# Antibody variants against bacterial small ribosomal subunit protein uS17

Target, uS17: MKNENNKKIGDEVRRSAGNKRVLFGVVVSDKMKNTVVVEVNRLVKHPKYQKYFRVTKRYKADNPGNTKKVGDKVEMEECRPISKDKKFRITNS

Starting antibody Fv, numbered sequentially along each chain: VH: EVQLVQSGAEVKKPGASVKVSCKASGYRFLLFDMHWVRQAPGQGLEWIGGIDPLLRTTKYRRKFQGRVTMTADTSTSTVYMELSSLRSEDTAVYYCTRTLGPSRNSPLGYWGQGTLVTVSS VL: DVQVTQSPSSLSASVGDRVTITCRSSQSLLDSNGKNYLSWYLHKPGKAPQLLIYGASTRLSGVPDRFSGSGSGTDFTLTISSLQPEDFATYYCLQSLNGTPTFGQGTKVEIK

Every structure and outcome here is a computed prediction, and none has been measured.

## 1. Heavy-chain R28K

With heavy-chain R28K, predicted affinity rises. In CDR-H1, Arg28 lies against target Glu75 and forms a salt bridge with it. Lysine keeps both interactions and also meets target Phe24, while heavy-chain framework residue Thr74 gains contact with target Asp11. The slimmer cation probably fits better between the carboxylate and the aromatic ring. This candidate becomes the parent sequence, on which further edits are made.

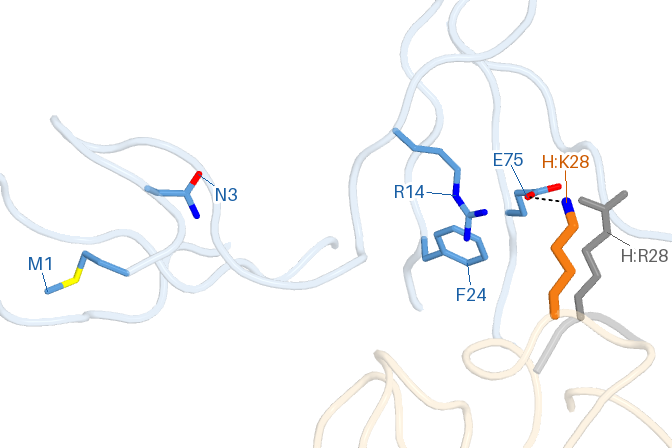
Heavy-chain R28K, with the old side chain in gray, the new one in orange, and target residues including Phe24 and Glu75 in blue. These views use one predicted model apiece and draw its polar contacts as dashes; the text goes by what most predictions agree on, which may be fewer bonds.

## 2. Heavy-chain R56M

Heavy-chain R56M leaves predicted affinity about the same. Arg56, in CDR-H2, only grazes target Gly10 and Leu43, and the uncharged methionine finds no lasting partner. Heavy-chain Leu30 and Thr74 also lose their contacts with target Asp11, which suggests that these interactions count for little here. The parent sequence keeps Arg56.

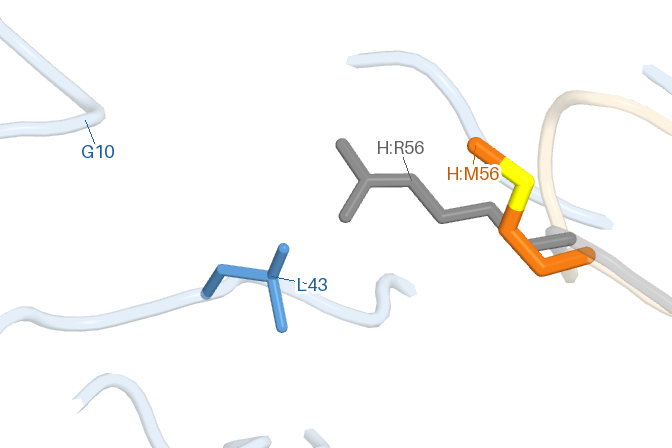
Heavy-chain R56M near target Gly10 and Leu43.

## 3. Heavy-chain L31Y

Heavy-chain L31Y is expected to hurt binding badly. Leu31 of CDR-H1 nestles among target Phe24, Lys73, Val74, Glu75 and Asn92, where a branched aliphatic group suits both the hydrophobic residues and the carbon stems of the charged ones. The tyrosine candidate cannot be placed reliably on the target, so its contacts are unknown. My reading is that a rigid ring with a polar tip fits this niche poorly. Leu31 stays.

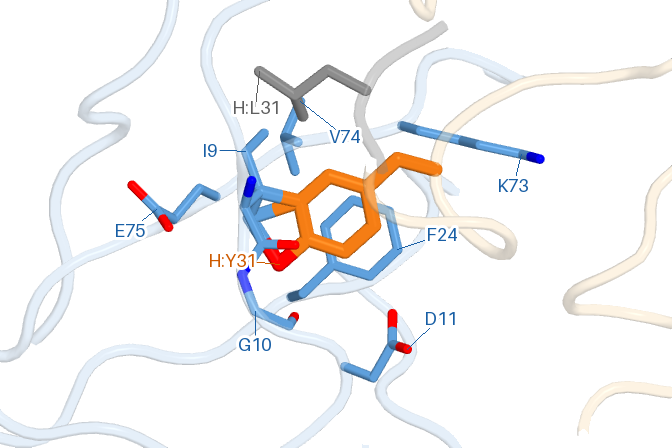
Heavy-chain L31Y with target residues including Phe24, Lys73, Val74 and Glu75.

## 4. Heavy-chain K28W/D33W

Predicted affinity falls steeply with heavy-chain K28W/D33W. Both CDR-H1 residues pair with opposite charges in the parent sequence, Lys28 with target Glu75 and Asp33 with target Lys73. Bulky, neutral tryptophans can replace neither salt bridge, and no trustworthy binding geometry emerges. Lost charge pairing and crowding are both plausible causes, but the damage cannot be divided between the edits. Neither is kept.

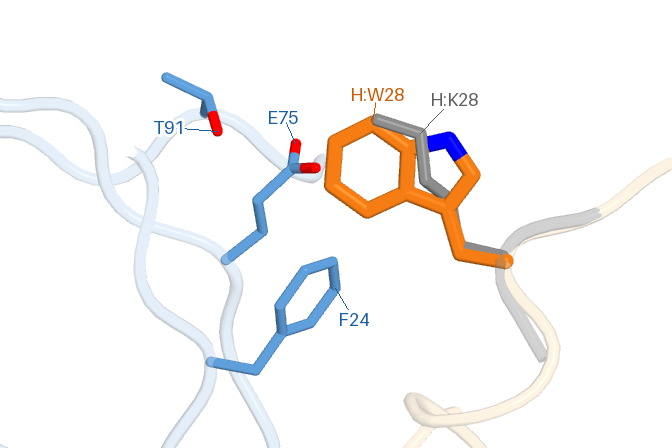
Heavy-chain K28W, laid onto the parent sequence's pose, with target Phe24, Glu75 and Thr91.

## 5. Heavy-chain L30Y/L31H

For heavy-chain L30Y/L31H, predicted affinity falls far below that of the parent sequence. Leu30 rests against target Asp11 and Phe24 and makes a backbone hydrogen bond to target Lys73, while Leu31 fills the neighbouring niche. More polar rings may spoil the hydrophobic cover that these leucines give target Phe24. The modelled complex is too uncertain to confirm this, and the pair does not tell us which edit matters more. Both are dropped.

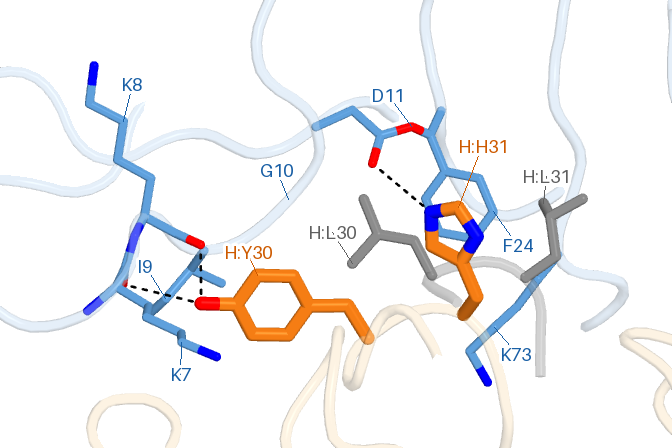
Heavy-chain L30Y/L31H with target residues including Asp11, Phe24 and Lys73.

## 6. Heavy-chain L55D

Heavy-chain L55D is expected to hurt. Leu55, in CDR-H2, makes a hydrophobic contact with Val26 on a target strand. Aspartate gives that up and merely brushes target Asn41 and Arg54, forming no salt bridge with the arginine. Heavy-chain Thr74 also comes away from target Asp11. A carboxylate is costly to take out of water and seems to get little in return here, so the parent sequence is unchanged.

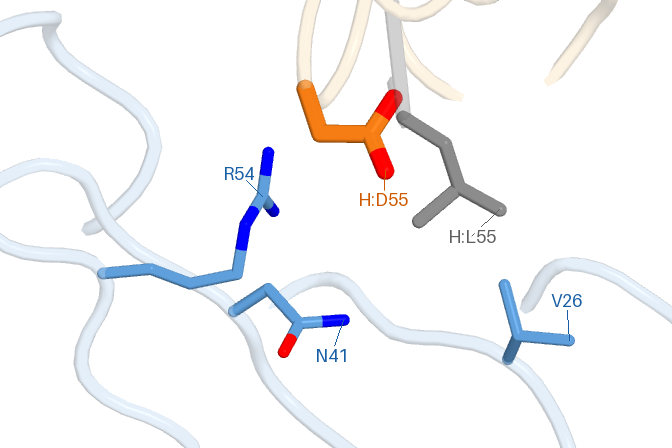
Heavy-chain L55D beside target Val26, Asn41 and Arg54.

## 7. Heavy-chain K28R/L55D

With heavy-chain K28R/L55D, predicted affinity falls. The candidate exchanges the lysine next to target Phe24 and Glu75 for the starting arginine and removes the leucine from target Val26. Its placement is too doubtful for new contacts to be read. Arg28 and Asp55 have each fared worse separately, so the result fits the earlier comparisons, and neither edit goes forward.

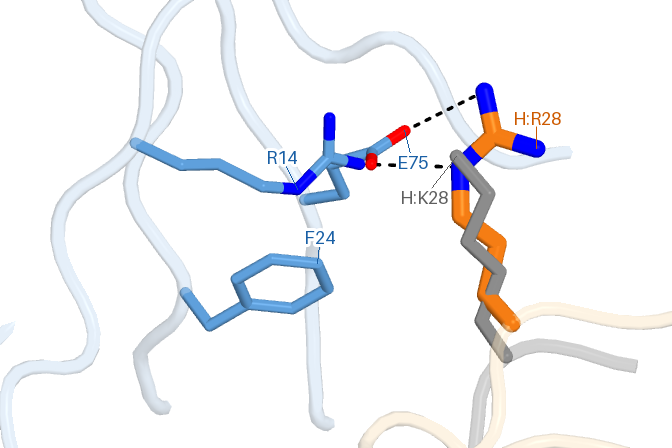
Heavy-chain K28R with target Arg14, Phe24 and Glu75.

## 8. Heavy-chain L31H

On its own, heavy-chain L31H makes predicted affinity fall sharply. No dependable arrangement replaces the leucine's fit against target Phe24, Asn92 and the strand from Lys73 to Glu75. This edit is therefore enough to account for a loss like that of candidate 5, leaving the effect of L30Y open. Histidine and tyrosine are both flat and more polar than leucine, which points to a preference for aliphatic shape and character. The parent sequence retains Leu31.

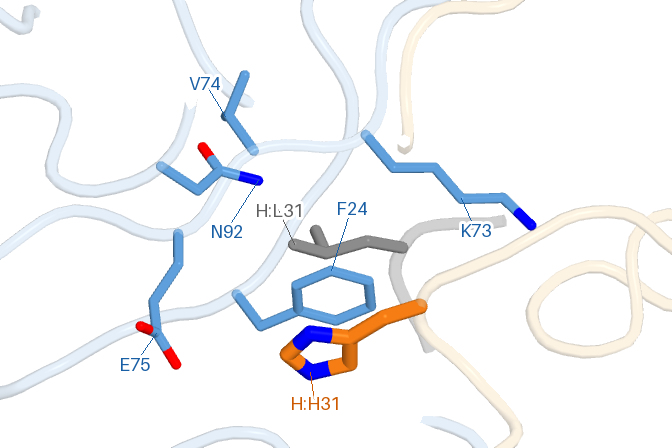
Heavy-chain L31H among target Phe24, Lys73, Val74, Glu75 and Asn92.

## 9. Heavy-chain K28Y

Heavy-chain K28Y is expected to hurt a great deal. Lys28 touches target Phe24 and pairs with target Glu75. Tyrosine could in principle stack on the phenylalanine, but it cannot supply the salt bridge, and the candidate settles into no convincing pose. Positive charge appears to be worth more here than aromatic surface. Lys28 remains.

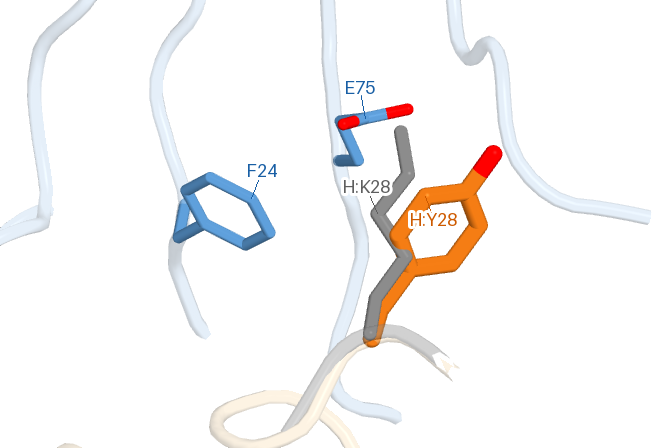
Heavy-chain K28Y, superposed on the parent sequence's pose, with target Phe24 and Glu75.

## 10. Heavy-chain F32Y

Predicted affinity is essentially unchanged by heavy-chain F32Y. This CDR-H1 residue hydrogen-bonds to target Lys73 through its backbone, and tyrosine does so just as phenylalanine does. The added hydroxyl gains no target contact, which probably explains the indifference. The parent sequence continues with Phe32.

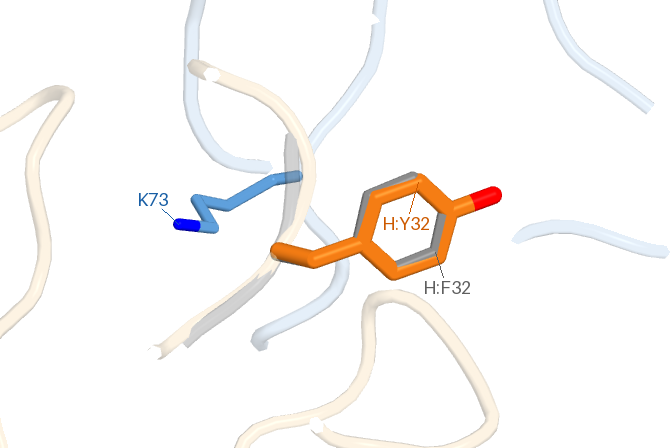
Heavy-chain F32Y next to target Lys73.

## 11. Heavy-chain R104P/light-chain Y37A

The combination heavy-chain R104P/light-chain Y37A is expected to help. In CDR-H3, Arg104 only skims target Gly71, whereas proline sits against it. A compact ring suits the exposed backbone of a glycine and may also stiffen the antibody loop. Light-chain position 37, in CDR-L1, has no persistent target contact as either tyrosine or alanine, but light-chain Asn33 now reaches target Lys69.

In exchange, target Lys73 loses its hydrogen bonds to the backbone of heavy-chain Leu30 and Phe32, along with its close packing against heavy-chain Asp52. The proline has the more visible role, but neither edit can be credited separately. Both enter the parent sequence.

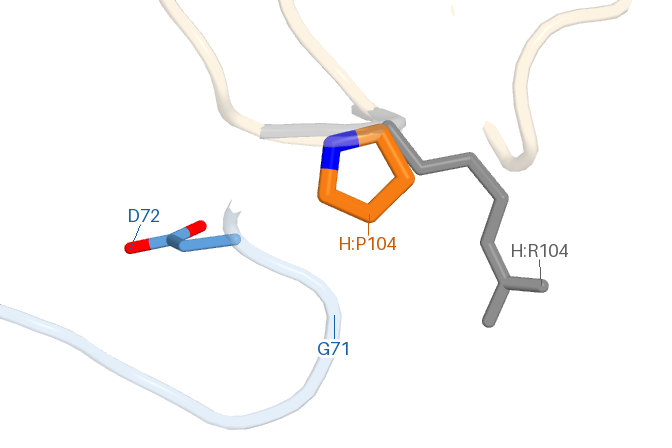
Heavy-chain R104P with target Gly71 and Asp72.

## 12. Heavy-chain L55Y

Predicted affinity falls with heavy-chain L55Y. Tyrosine preserves the leucine's contact with target Val26, extends to target Ile9 and Asn41, and hydrogen-bonds to the backbone of target Glu39. The pose shifts, however: heavy-chain Asp52 closes onto target Lys73 again, while heavy-chain Arg56 leaves target Leu43. The added contacts do not explain the loss, though accommodating the ring may disturb the wider fit. Leu55 is retained.

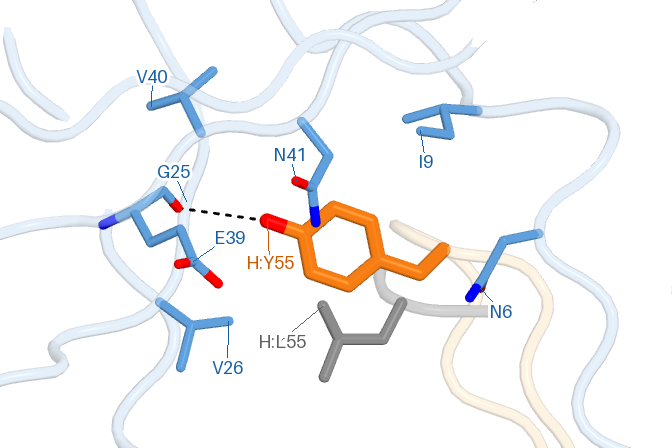
Heavy-chain L55Y with target residues including Ile9, Val26, Glu39 and Asn41.

## 13. Heavy-chain P104D

A large fall in predicted affinity follows heavy-chain P104D. The proline that lies against target Gly71 is gone, and the new complex is too ill-defined to assign contacts. Added flexibility alone seems an incomplete explanation, because earlier candidates tolerate arginine here. A negative charge near target Asp72 may be the further problem. The parent sequence keeps Pro104.

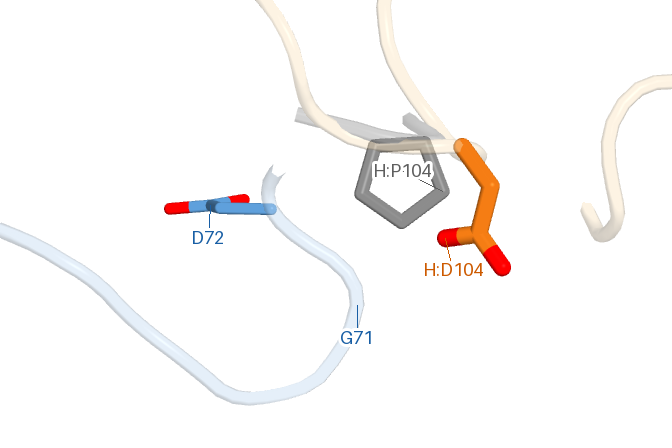
Heavy-chain P104D near target Gly71 and Asp72.

## 14. Heavy-chain K28D

Heavy-chain K28D is expected to hurt severely. It replaces the long cation that reaches target Phe24 and Glu75 with a short anion. Repulsion from the glutamate is a natural inference, although there is no reliable pose in which to check it. Together with the tyrosine result, this argues for a positive charge at position 28, and the edit is discarded.

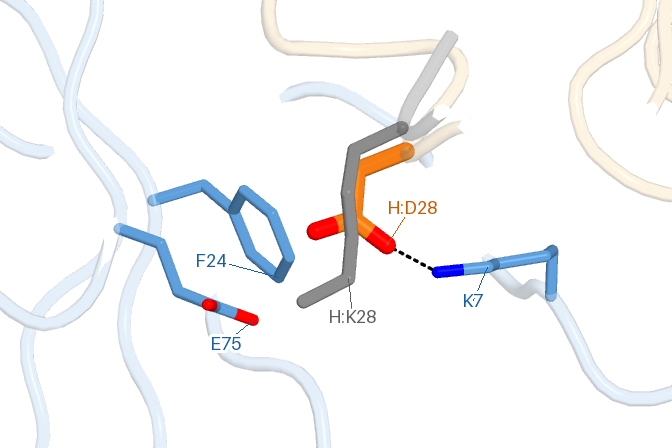
Heavy-chain K28D with target Lys7, Phe24 and Glu75.

## 15. Heavy-chain G101R

Predicted affinity rises with heavy-chain G101R. Neither glycine nor arginine at this CDR-H3 position stays in contact with the target, but nearby heavy-chain Ser103 gains a hydrogen bond to target Asp72. The benefit therefore looks indirect: replacing a flexible glycine may favor a loop shape that presents the serine to the carboxylate. The edit joins the parent sequence.

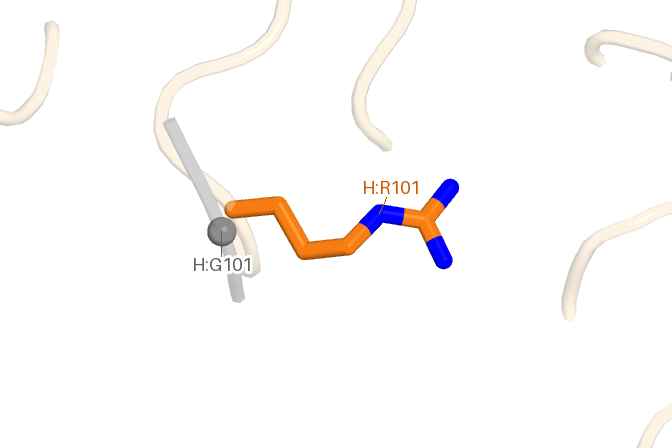
Heavy-chain G101R, with no target residue near enough to be drawn.

## What uS17 wants from a binder

The best design is candidate 15, which carries heavy-chain R28K/G101R/R104P and light-chain Y37A. Its predicted binding is far better than that of the starting Fv, with moderate confidence in the modelled interface.

Final sequence: VH: EVQLVQSGAEVKKPGASVKVSCKASGYKFLLFDMHWVRQAPGQGLEWIGGIDPLLRTTKYRRKFQGRVTMTADTSTSTVYMELSSLRSEDTAVYYCTRTLRPSPNSPLGYWGQGTLVTVSS VL: DVQVTQSPSSLSASVGDRVTITCRSSQSLLDSNGKNALSWYLHKPGKAPQLLIYGASTRLSGVPDRFSGSGSGTDFTLTISSLQPEDFATYYCLQSLNGTPTFGQGTKVEIK

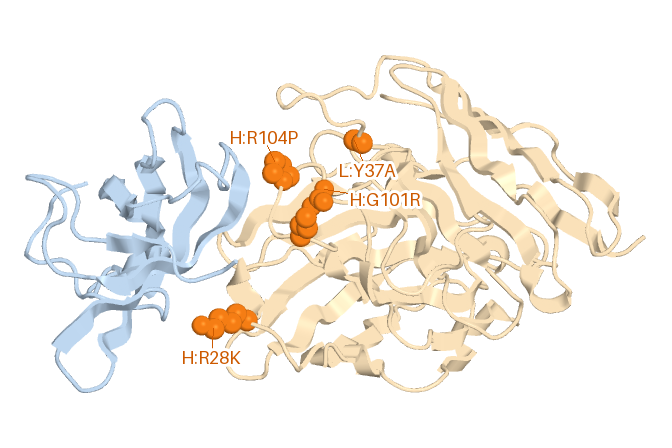
The whole final complex, with the target in pale blue, the antibody in pale orange, and side chains that differ from the start as orange spheres.

The predictions favor an aliphatic centre laid across the target's strands. Heavy-chain Leu30, Leu31 and Leu54 gather around target Phe24, and heavy-chain Leu55 covers target Val26 and Asn41. Single edits support leucine at positions 31 and 55, while the case for 30 and 54 rests mainly on modelled contacts.

Around that centre, they favor complementary charges. Heavy-chain position 28 does best with a cation facing target Glu75, and with lysine over arginine. In the final model, heavy-chain Asp33 and Asp52 form salt bridges with target Lys73, though neither is tested alone. Heavy-chain Arg56 pairs with target Glu12, but its earlier replacement makes little difference.

In CDR-H3, the favored arrangement follows the target strand closely: heavy-chain Pro104 meets target Gly71, Ser103 hydrogen-bonds to target Asp72, and Pro102 pairs backbone to backbone with target Lys73. Heavy-chain Arg101 may support this shape indirectly.

The heavy-chain changes that the predictions disfavor are polar rings at 31, aromatic or acidic residues at 28, aspartate at 104, and aspartate or tyrosine at 55. As that tyrosine shows, extra contacts need not raise predicted affinity.